Q: The target is sulfite reductase, dissimilatory-type subunit gamma, from Desulfovibrionaceae.

Target sequence: MAEVTYKGKSFEVDEDGFLLRFDDWCPEWVEYVKESEGISDISPDHQKIIDFLQDYYKKNGIAPMVRILSKNTGFKLKEVYELFPSGPGKGACKMAGLPKPTGCV

Starting minibinder: GEEEMKAELLRLMKKYHTPEDVAYAYFEDTMNEKDQELFDALFMIYAKRPVRTRKEMREFVVDFARDFLRLRAKLRAQ

Predicted complex (target, then binder):
């Protein structure tokens, strides 16, 4: 367990930098991950993926498989990587406040 | 052939970070709805394998792709 401080707000994170508790998610977390990932702006496309991931996680308790993400958001995997250079796990799921996905290396 | 598949999977491993992402990237533009159902089912079986190293990741995606291609060919021949 570690801690990240961003613009005066502190976040507890796991060893890989994922938010420790989903309930701690907030807009400042998105801004922190955006800066750490080098994403210039959070577009409506980014938000669509974040919203889907959070809704899926609230319902199912796990992150979706990449095919499920792709089918329900309409983004191909290559487009997800263009939006989130670290991919759907370390990029999109992290920004969405989800725990590290199973099988993420 | 198989050597071309292996080379492309290795190339994809440089960009995509998980076995699921590599496998899906390789097939995503070539699958109809029945193929996608087969992909999901086969991947759930393969997902039980632990992958801790890049060698294990390569073996996973090559084995998966070989199995998927074989099964998809049978599915489409029906």
């Amino acid at each position: 367990m570690a801690e990240v401080t961003y613009k005066g707000k502190s976040f507890e994170v796991d060893e890989d930098g994922f938010l420790l508790r989903f309930d701690d998610w907030c807009p400042e977390w998105v801004e922190y991950v955006k800066e750490s990932e080098g994403i210039s702006d959070i577009s409506p496309d980014h938000q669509k993926i974040i919203d889907f991931l959070q809704d899926y996680y609230k319902k199912n308790g796990i992150a979706p498989m990449v095919r499920i993400l792709s089918k329900n958001t309409g983004f191909k995997l290559k487009e997800v990587y263009e939006l989130f250079p670290s991919g759907p796990g370390k990029g999109a799921c992290k920004m969405a406040g989800l725990p590290k996905p199973t099988g993420c290396v | 052939g198989e050597e071309e598949m292996k080379a492309e999977l290795l190339r994809l491993m440089k960009k995509y970070h998980t076995p699921e992402d590599v496998a899906y990237a390789y097939f995503e533009d070539t699958m109809n709805e029945k193929d996608q159902e087969l992909f999901d089912a086969l991947f759930m079986i393969y997902a039980k394998r632990p992958v801790r190293t890049r060698k294990e990741m390569r073996e996973f995606v090559v084995d998966f792709a070989r199995d998927f291609l074989r099964l998809r060919a049978k599915l489409r021949a029906q």

A: Every structure and binding effect described here is a computational prediction, not a measurement.

Q: The first step is A47R, in the binder's third helix. What happens?

A: Predicted affinity is about the same. Neither alanine nor the much longer arginine makes steady contact with the target, so the starting design remains the current lead.

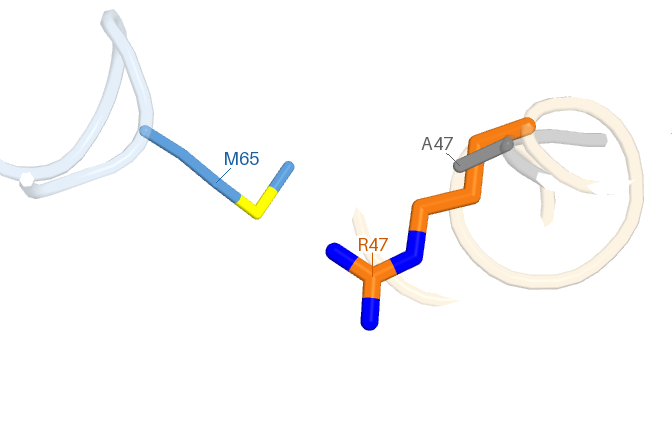
A47R is shown near the target's M65, with the old side chain gray, the new one orange and target residues blue. Throughout, dashed lines are the polar contacts of just the one model drawn; a bond that most other predictions lack is treated as absent in the text.

Q: What about D21M, in the second helix?

A: It is predicted to weaken binding. The binder's D21 rests against the target's L77, Y81 and P88 and hydrogen-bonds to Y81. Methionine keeps the packing but loses that bond. The binder's H17 also loses its hold on the target's Y81 and S86, and a new hydrogen bond from binder Y24 to target S70 apparently cannot compensate.

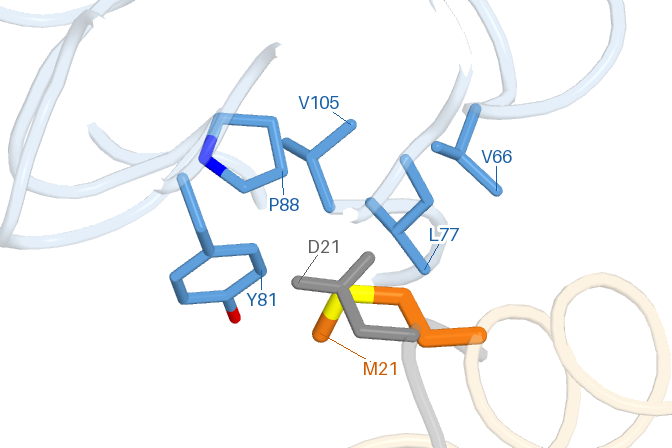
D21M is shown with the target's V66, L77, Y81 and P88.

Q: And E20D together with D40N, in the second and third helices?

A: The pair underperforms in silico. E20 lies against the target's M65 and V66 and hydrogen-bonds to the V66 backbone. The shorter aspartate trades all this for a salt bridge with target R67. Neutral N40 still hydrogen-bonds to R67 but gives up the salt bridge D40 makes there. Either change could be responsible.

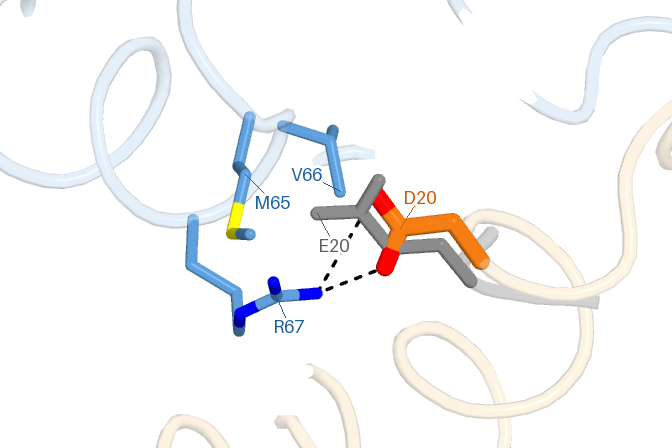
E20D is shown with the target's M65, V66 and R67.

Q: How does D21K fare?

A: Predicted affinity is lower. The variant cannot be placed reliably on the target, so its contacts are unknown. A long, positive side chain may be a poor substitute for a short acid beside the target's Y81.

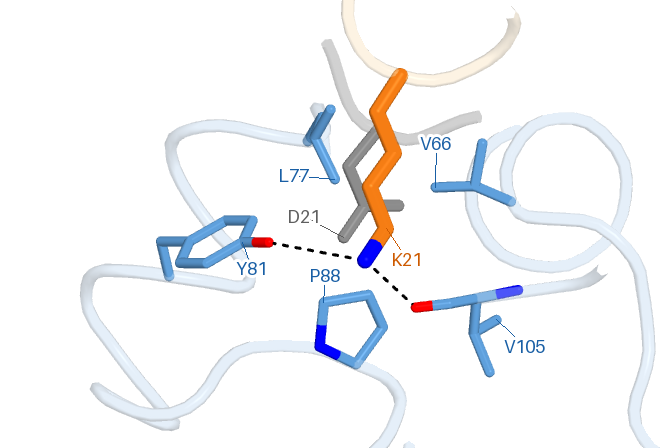
D21K is shown with the target's V66, L77, Y81 and P88.

Q: What comes of Y16S, in the loop after the first helix, with D21L?

A: This is expected to be a weaker binder. The Y16 ring lies against the target's L77 and Y81, whereas serine only grazes Y81. Leucine at 21 touches target V66, L77 and P88 but cannot hydrogen-bond to Y81, and the binder's H17 again loses contacts. Both changes loosen the modelled hold on Y81, so neither can be singled out.

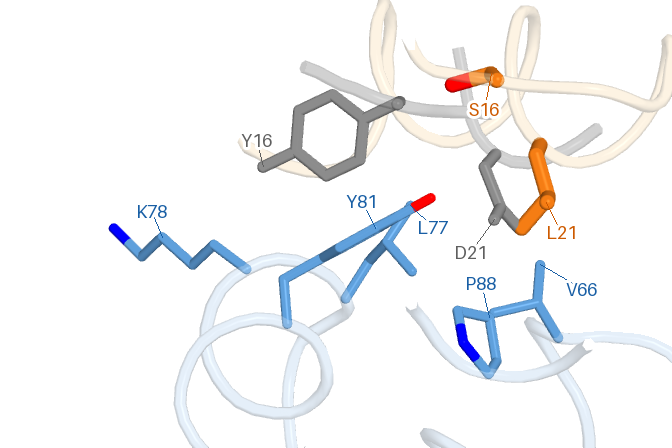
Y16S and D21L are shown with the target's V66, L77, Y81 and P88.

Q: Next is E28K, in the loop after the second helix, with D40T.

A: Predicted affinity decreases, and the binding arrangement is too uncertain to describe. In the current lead, E28 hydrogen-bonds to the backbone of target L77 and D40 pairs with target R67. Removing both acids and adding a lysine plausibly suits this positively charged surface poorly.

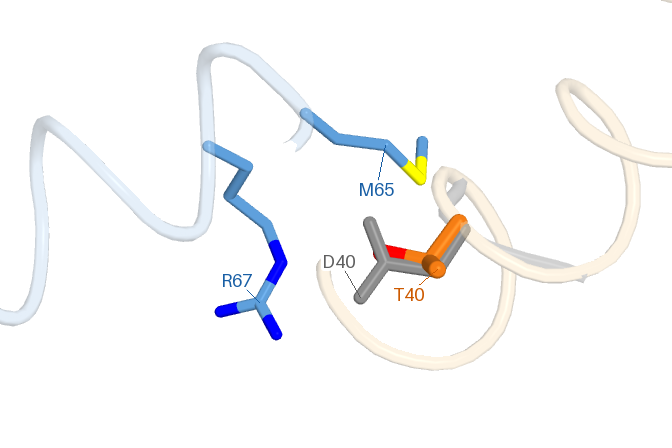
D40T is shown with the target's M65 and R67, with the variant laid onto the earlier design's pose.

Q: What do A25Y and Q36L do, in the second and third helices?

A: Together they are predicted to weaken binding. A25 only brushes the target's L77, while tyrosine reaches its K78. Leucine at 36 stays against target R67 but lacks glutamine's hydrogen bond to it. That loss or the bulk at 25 might explain the result.

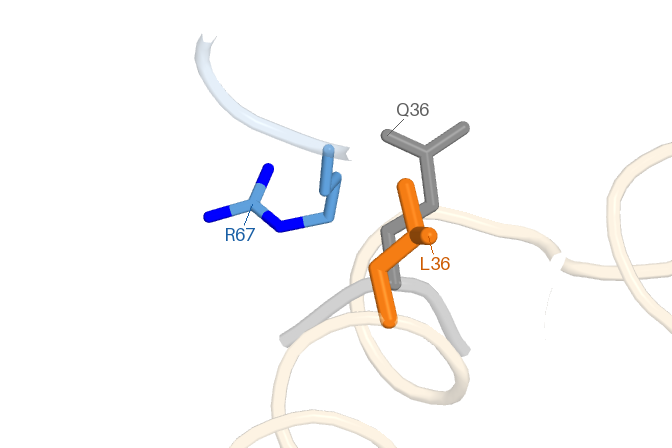
Q36L is shown with the target's R67.

Q: And the loop change D29R?

A: Predicted affinity holds about level. The salt bridge from D29 to target K76 disappears, arginine finds no steady partner, and the binder's E28 loses its hydrogen bond to the target's L77 backbone. These contacts seem dispensable here. The starting design is still the current lead.

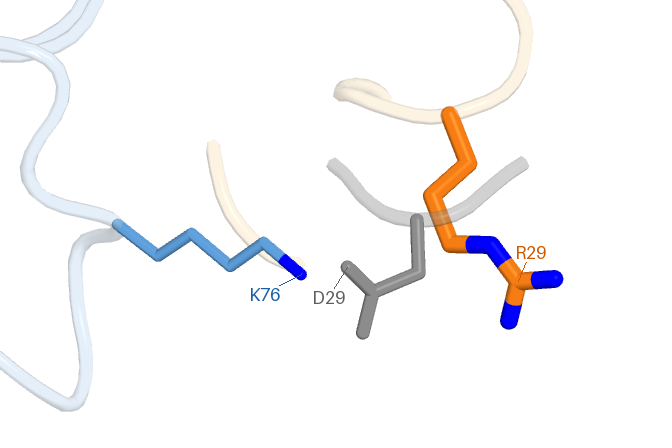
D29R is shown with the target's K76.

Q: What about K15E in the first helix, with D35E in the third?

A: Predicted affinity is much higher, and this becomes the current lead. The contacts do not explain it: position 15 only skims target Y81 before and after, and position 35 has no steady partner either way. K15E makes the binder more negative, which may suit the target's nearby lysines and arginine, but neither change is tested alone.

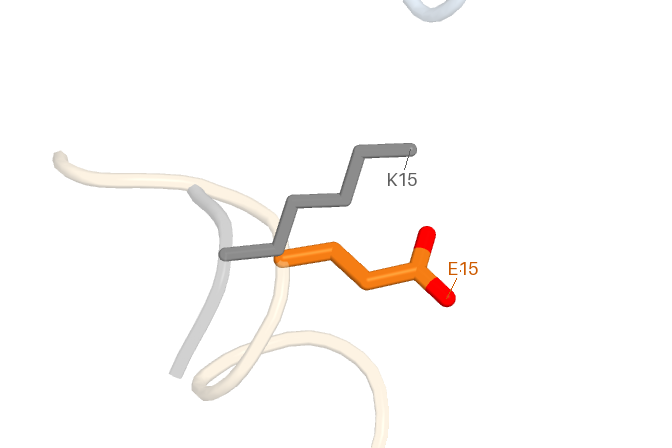
K15E is shown with no target residue close enough to be drawn.

Q: From that design, how do the loop change H17Y and the second-helix change Y24E fare?

A: They underperform badly in silico, and no dependable pose emerges. H17 lies against the target's Y81 and S86, hydrogen-bonding to Y81 through its own backbone and to the backbone of S86. Y24 spreads across target V66, R67, S70 and L77. Tyrosine may be too large at 17, and glutamate probably cannot replace a broad ring at 24, but the effects cannot be separated.

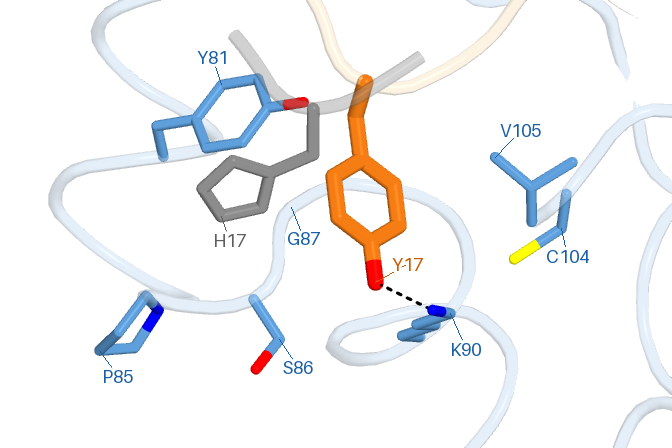
H17Y is shown with the target's Y81, P85, S86 and C104.

Q: What happens with D21V?

A: Predicted affinity decreases sharply. Valine touches the target's L77 and Y81 but loses P88 and the hydrogen bond to Y81, and the binder's H17 comes away as it does with methionine and leucine. Gains elsewhere, including a salt bridge from binder E33 to target K71, evidently fall short.

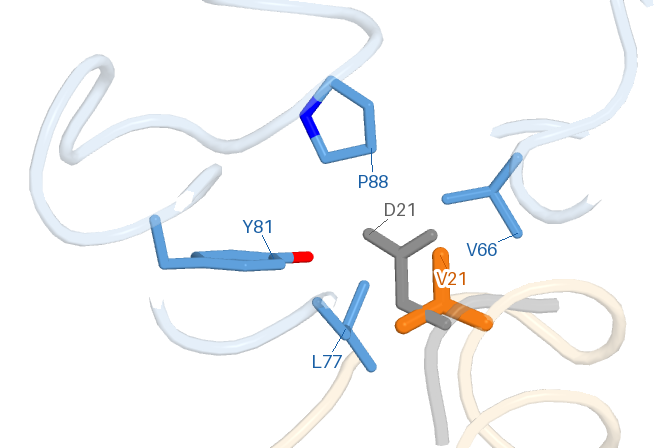
D21V is shown with the target's V66, L77, Y81 and P88.

Q: And E37I, in the third helix?

A: Predicted affinity is essentially unchanged. Neither the acid nor the hydrophobic isoleucine engages the target steadily, and the current lead stays as it is.

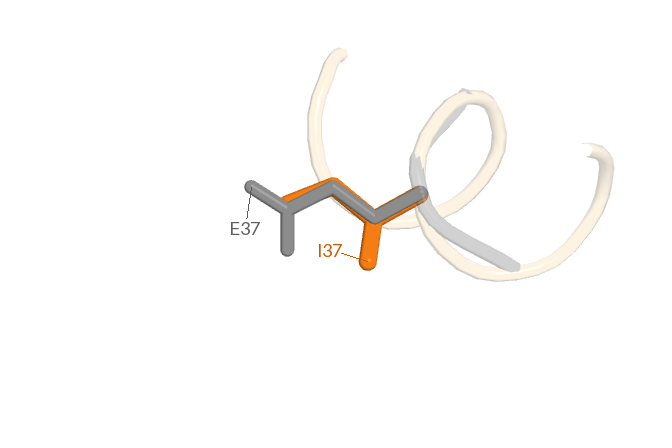
E37I is shown with no target residue near enough to appear.

Q: What is the effect of Y16M with D21E?

A: This is expected to be a far weaker binder. Both new residues keep their predecessors' target partners, including the hydrogen bond from position 21 to Y81. However, the binder's Y24 loses target L77, and its E28 loses K76 and L77. The longer acid may shift the helix, though the missing ring at 16 could also matter.

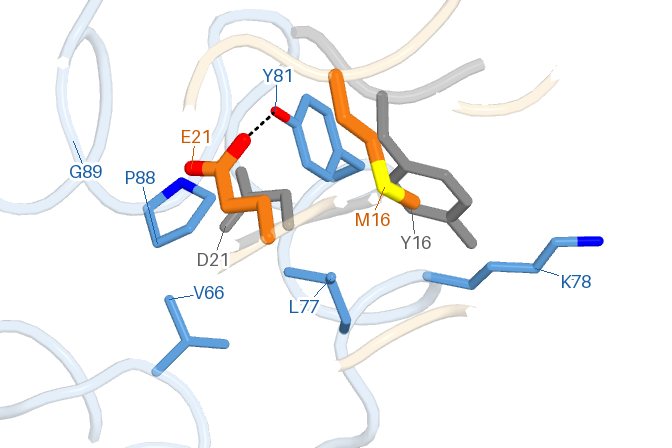
Y16M and D21E are shown with the target's V66, L77, Y81 and P88.

Q: What about D21N alone?

A: It is predicted to weaken binding greatly. Asparagine keeps the hydrogen bond to target Y81 and the contact with L77, and the binder's H17 even gains a bond to Y81. But the charge is gone, along with the packing against target Y81 and P88. Taken with the other substitutions here, this suggests that aspartate's charge and compact shape both count.

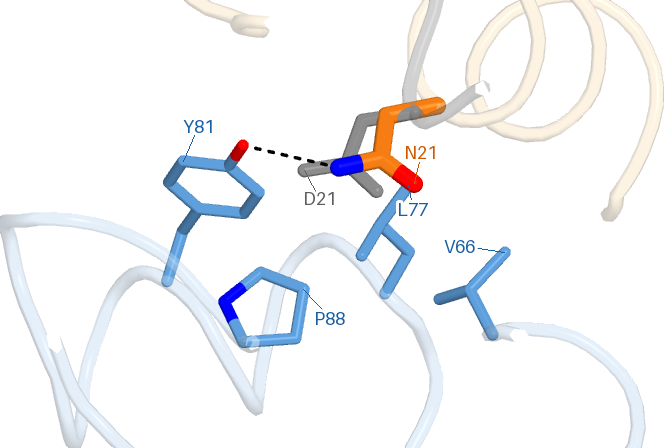
D21N is shown with the target's V66, L77, Y81 and P88.

Q: How does Q36G fare?

A: It outperforms the current lead in silico and takes its place. Glutamine lies against target R67 and hydrogen-bonds to it, while glycine bonds to R67 through its backbone. Removing the side chain may let the arginine settle closer to the helix. The earlier leucine, paired with A25Y, offers neither that room nor a hydrogen bond.

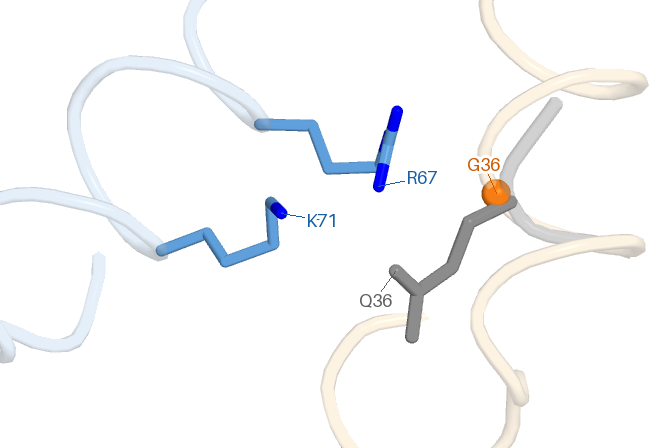
Q36G is shown with the target's R67 and K71.

Q: With G36 carried forward, what does A25V do?

A: Predicted affinity is about the same, so the change is not kept. Valine, like alanine, makes only glancing contact with target L77, so its extra bulk seems to add little.

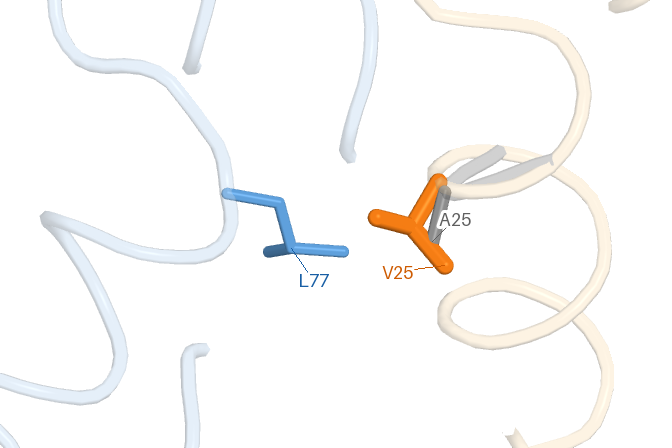
A25V is shown with the target's L77.

Q: And E33D, in the third helix?

A: It performs comparably in silico, leaving the current lead in place. E33 forms salt bridges with the target's R67 and K71, while the shorter aspartate reaches only K71. The link to R67 may be expendable because the binder's D40 also pairs with that arginine.

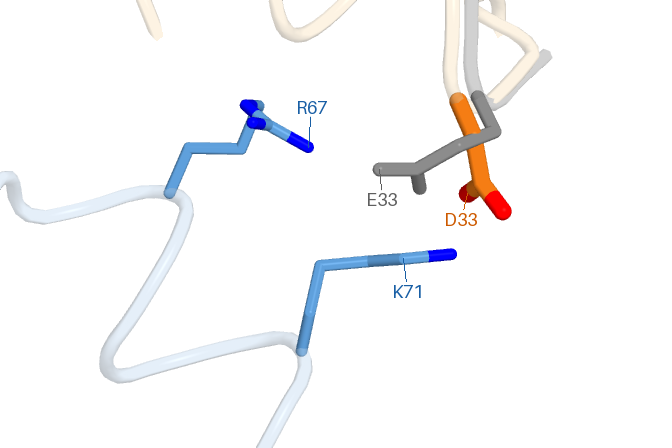
E33D is shown with the target's R67 and K71.

Q: What follows from Y16R with E20F?

A: Predicted affinity is far lower. Arginine at 16 keeps target Y81 but loses L77. Phenylalanine at 20 covers target M65 and V66 and reaches C104, but cannot hydrogen-bond to the V66 backbone. The binder's H17 also loses its bond to target S86, Y24 leaves S70, and F43 leaves M65. The disruption is broad and cannot be assigned to one change.

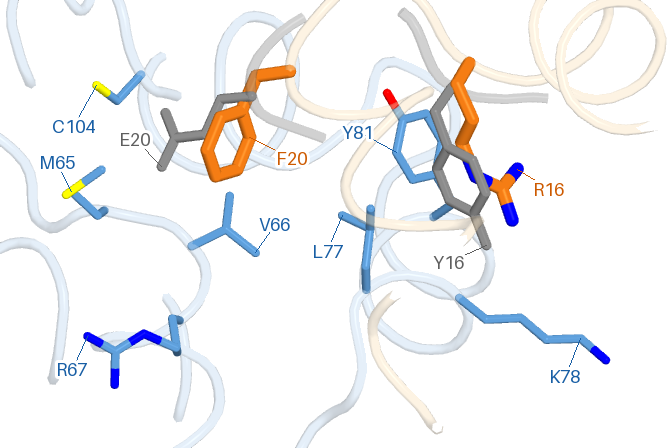
Y16R and E20F are shown with the target's M65, V66, L77, Y81 and C104.

Q: What about F43H, in the third helix?

A: Predicted affinity hardly moves, and F43 stays. Both rings rest on the target's M65, which suggests this spot tolerates a more polar ring.

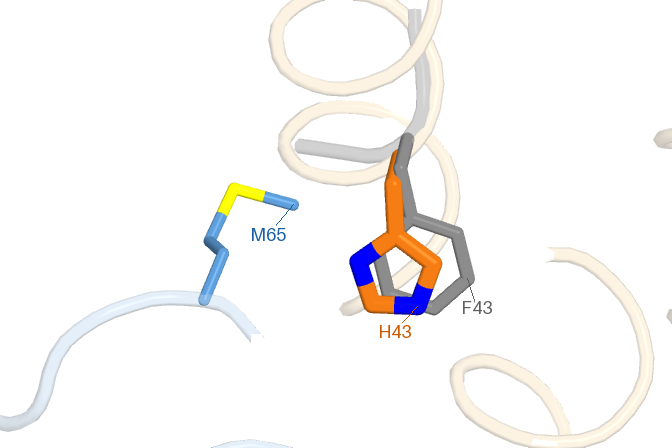
F43H is shown with the target's M65.

Q: Which design is best overall?

A: The one carrying K15E, D35E and Q36G. It is expected to be a far stronger binder than the start, and its interface is predicted with confidence.

Final sequence: GEEEMKAELLRLMKEYHTPEDVAYAYFEDTMNEKEGELFDALFMIYAKRPVRTRKEMREFVVDFARDFLRLRAKLRAQ

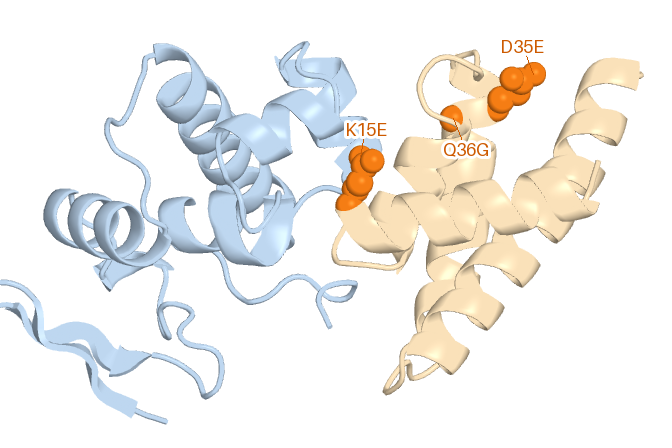
The whole final complex is shown with the target pale blue, the binder pale orange and the side chains that differ from the start as orange spheres.

Q: What does this target want from a binder?

A: The predictions most clearly favor aspartate at binder position 21, hydrogen-bonded to target Y81 and tucked against L77 and P88. They also favor keeping its neighbors: tyrosine at 16 against L77 and Y81, histidine at 17 by Y81 and S86, glutamate at 20 reaching the V66 backbone, and tyrosine at 24 spanning V66 to L77. The evidence for those neighbors comes from paired changes, so it is less direct.

Around the target's R67 and K71, the favored design has acids at 33 and 40 and glycine at 36, while F43 and M44 cover the target's M65. The pairing of E15 and E35 is favored too, without a clear structural cause. Binder positions 25, 29, 33, 37, 43 and 47 each tolerate a substitution with no predicted gain.

The predictions argue against replacing D21, even with asparagine, and against paired changes that strip the rings from 16 or 24 or the charge from 40. Added hydrophobic contact does not appear to repay the loss of a well-placed polar group on this target.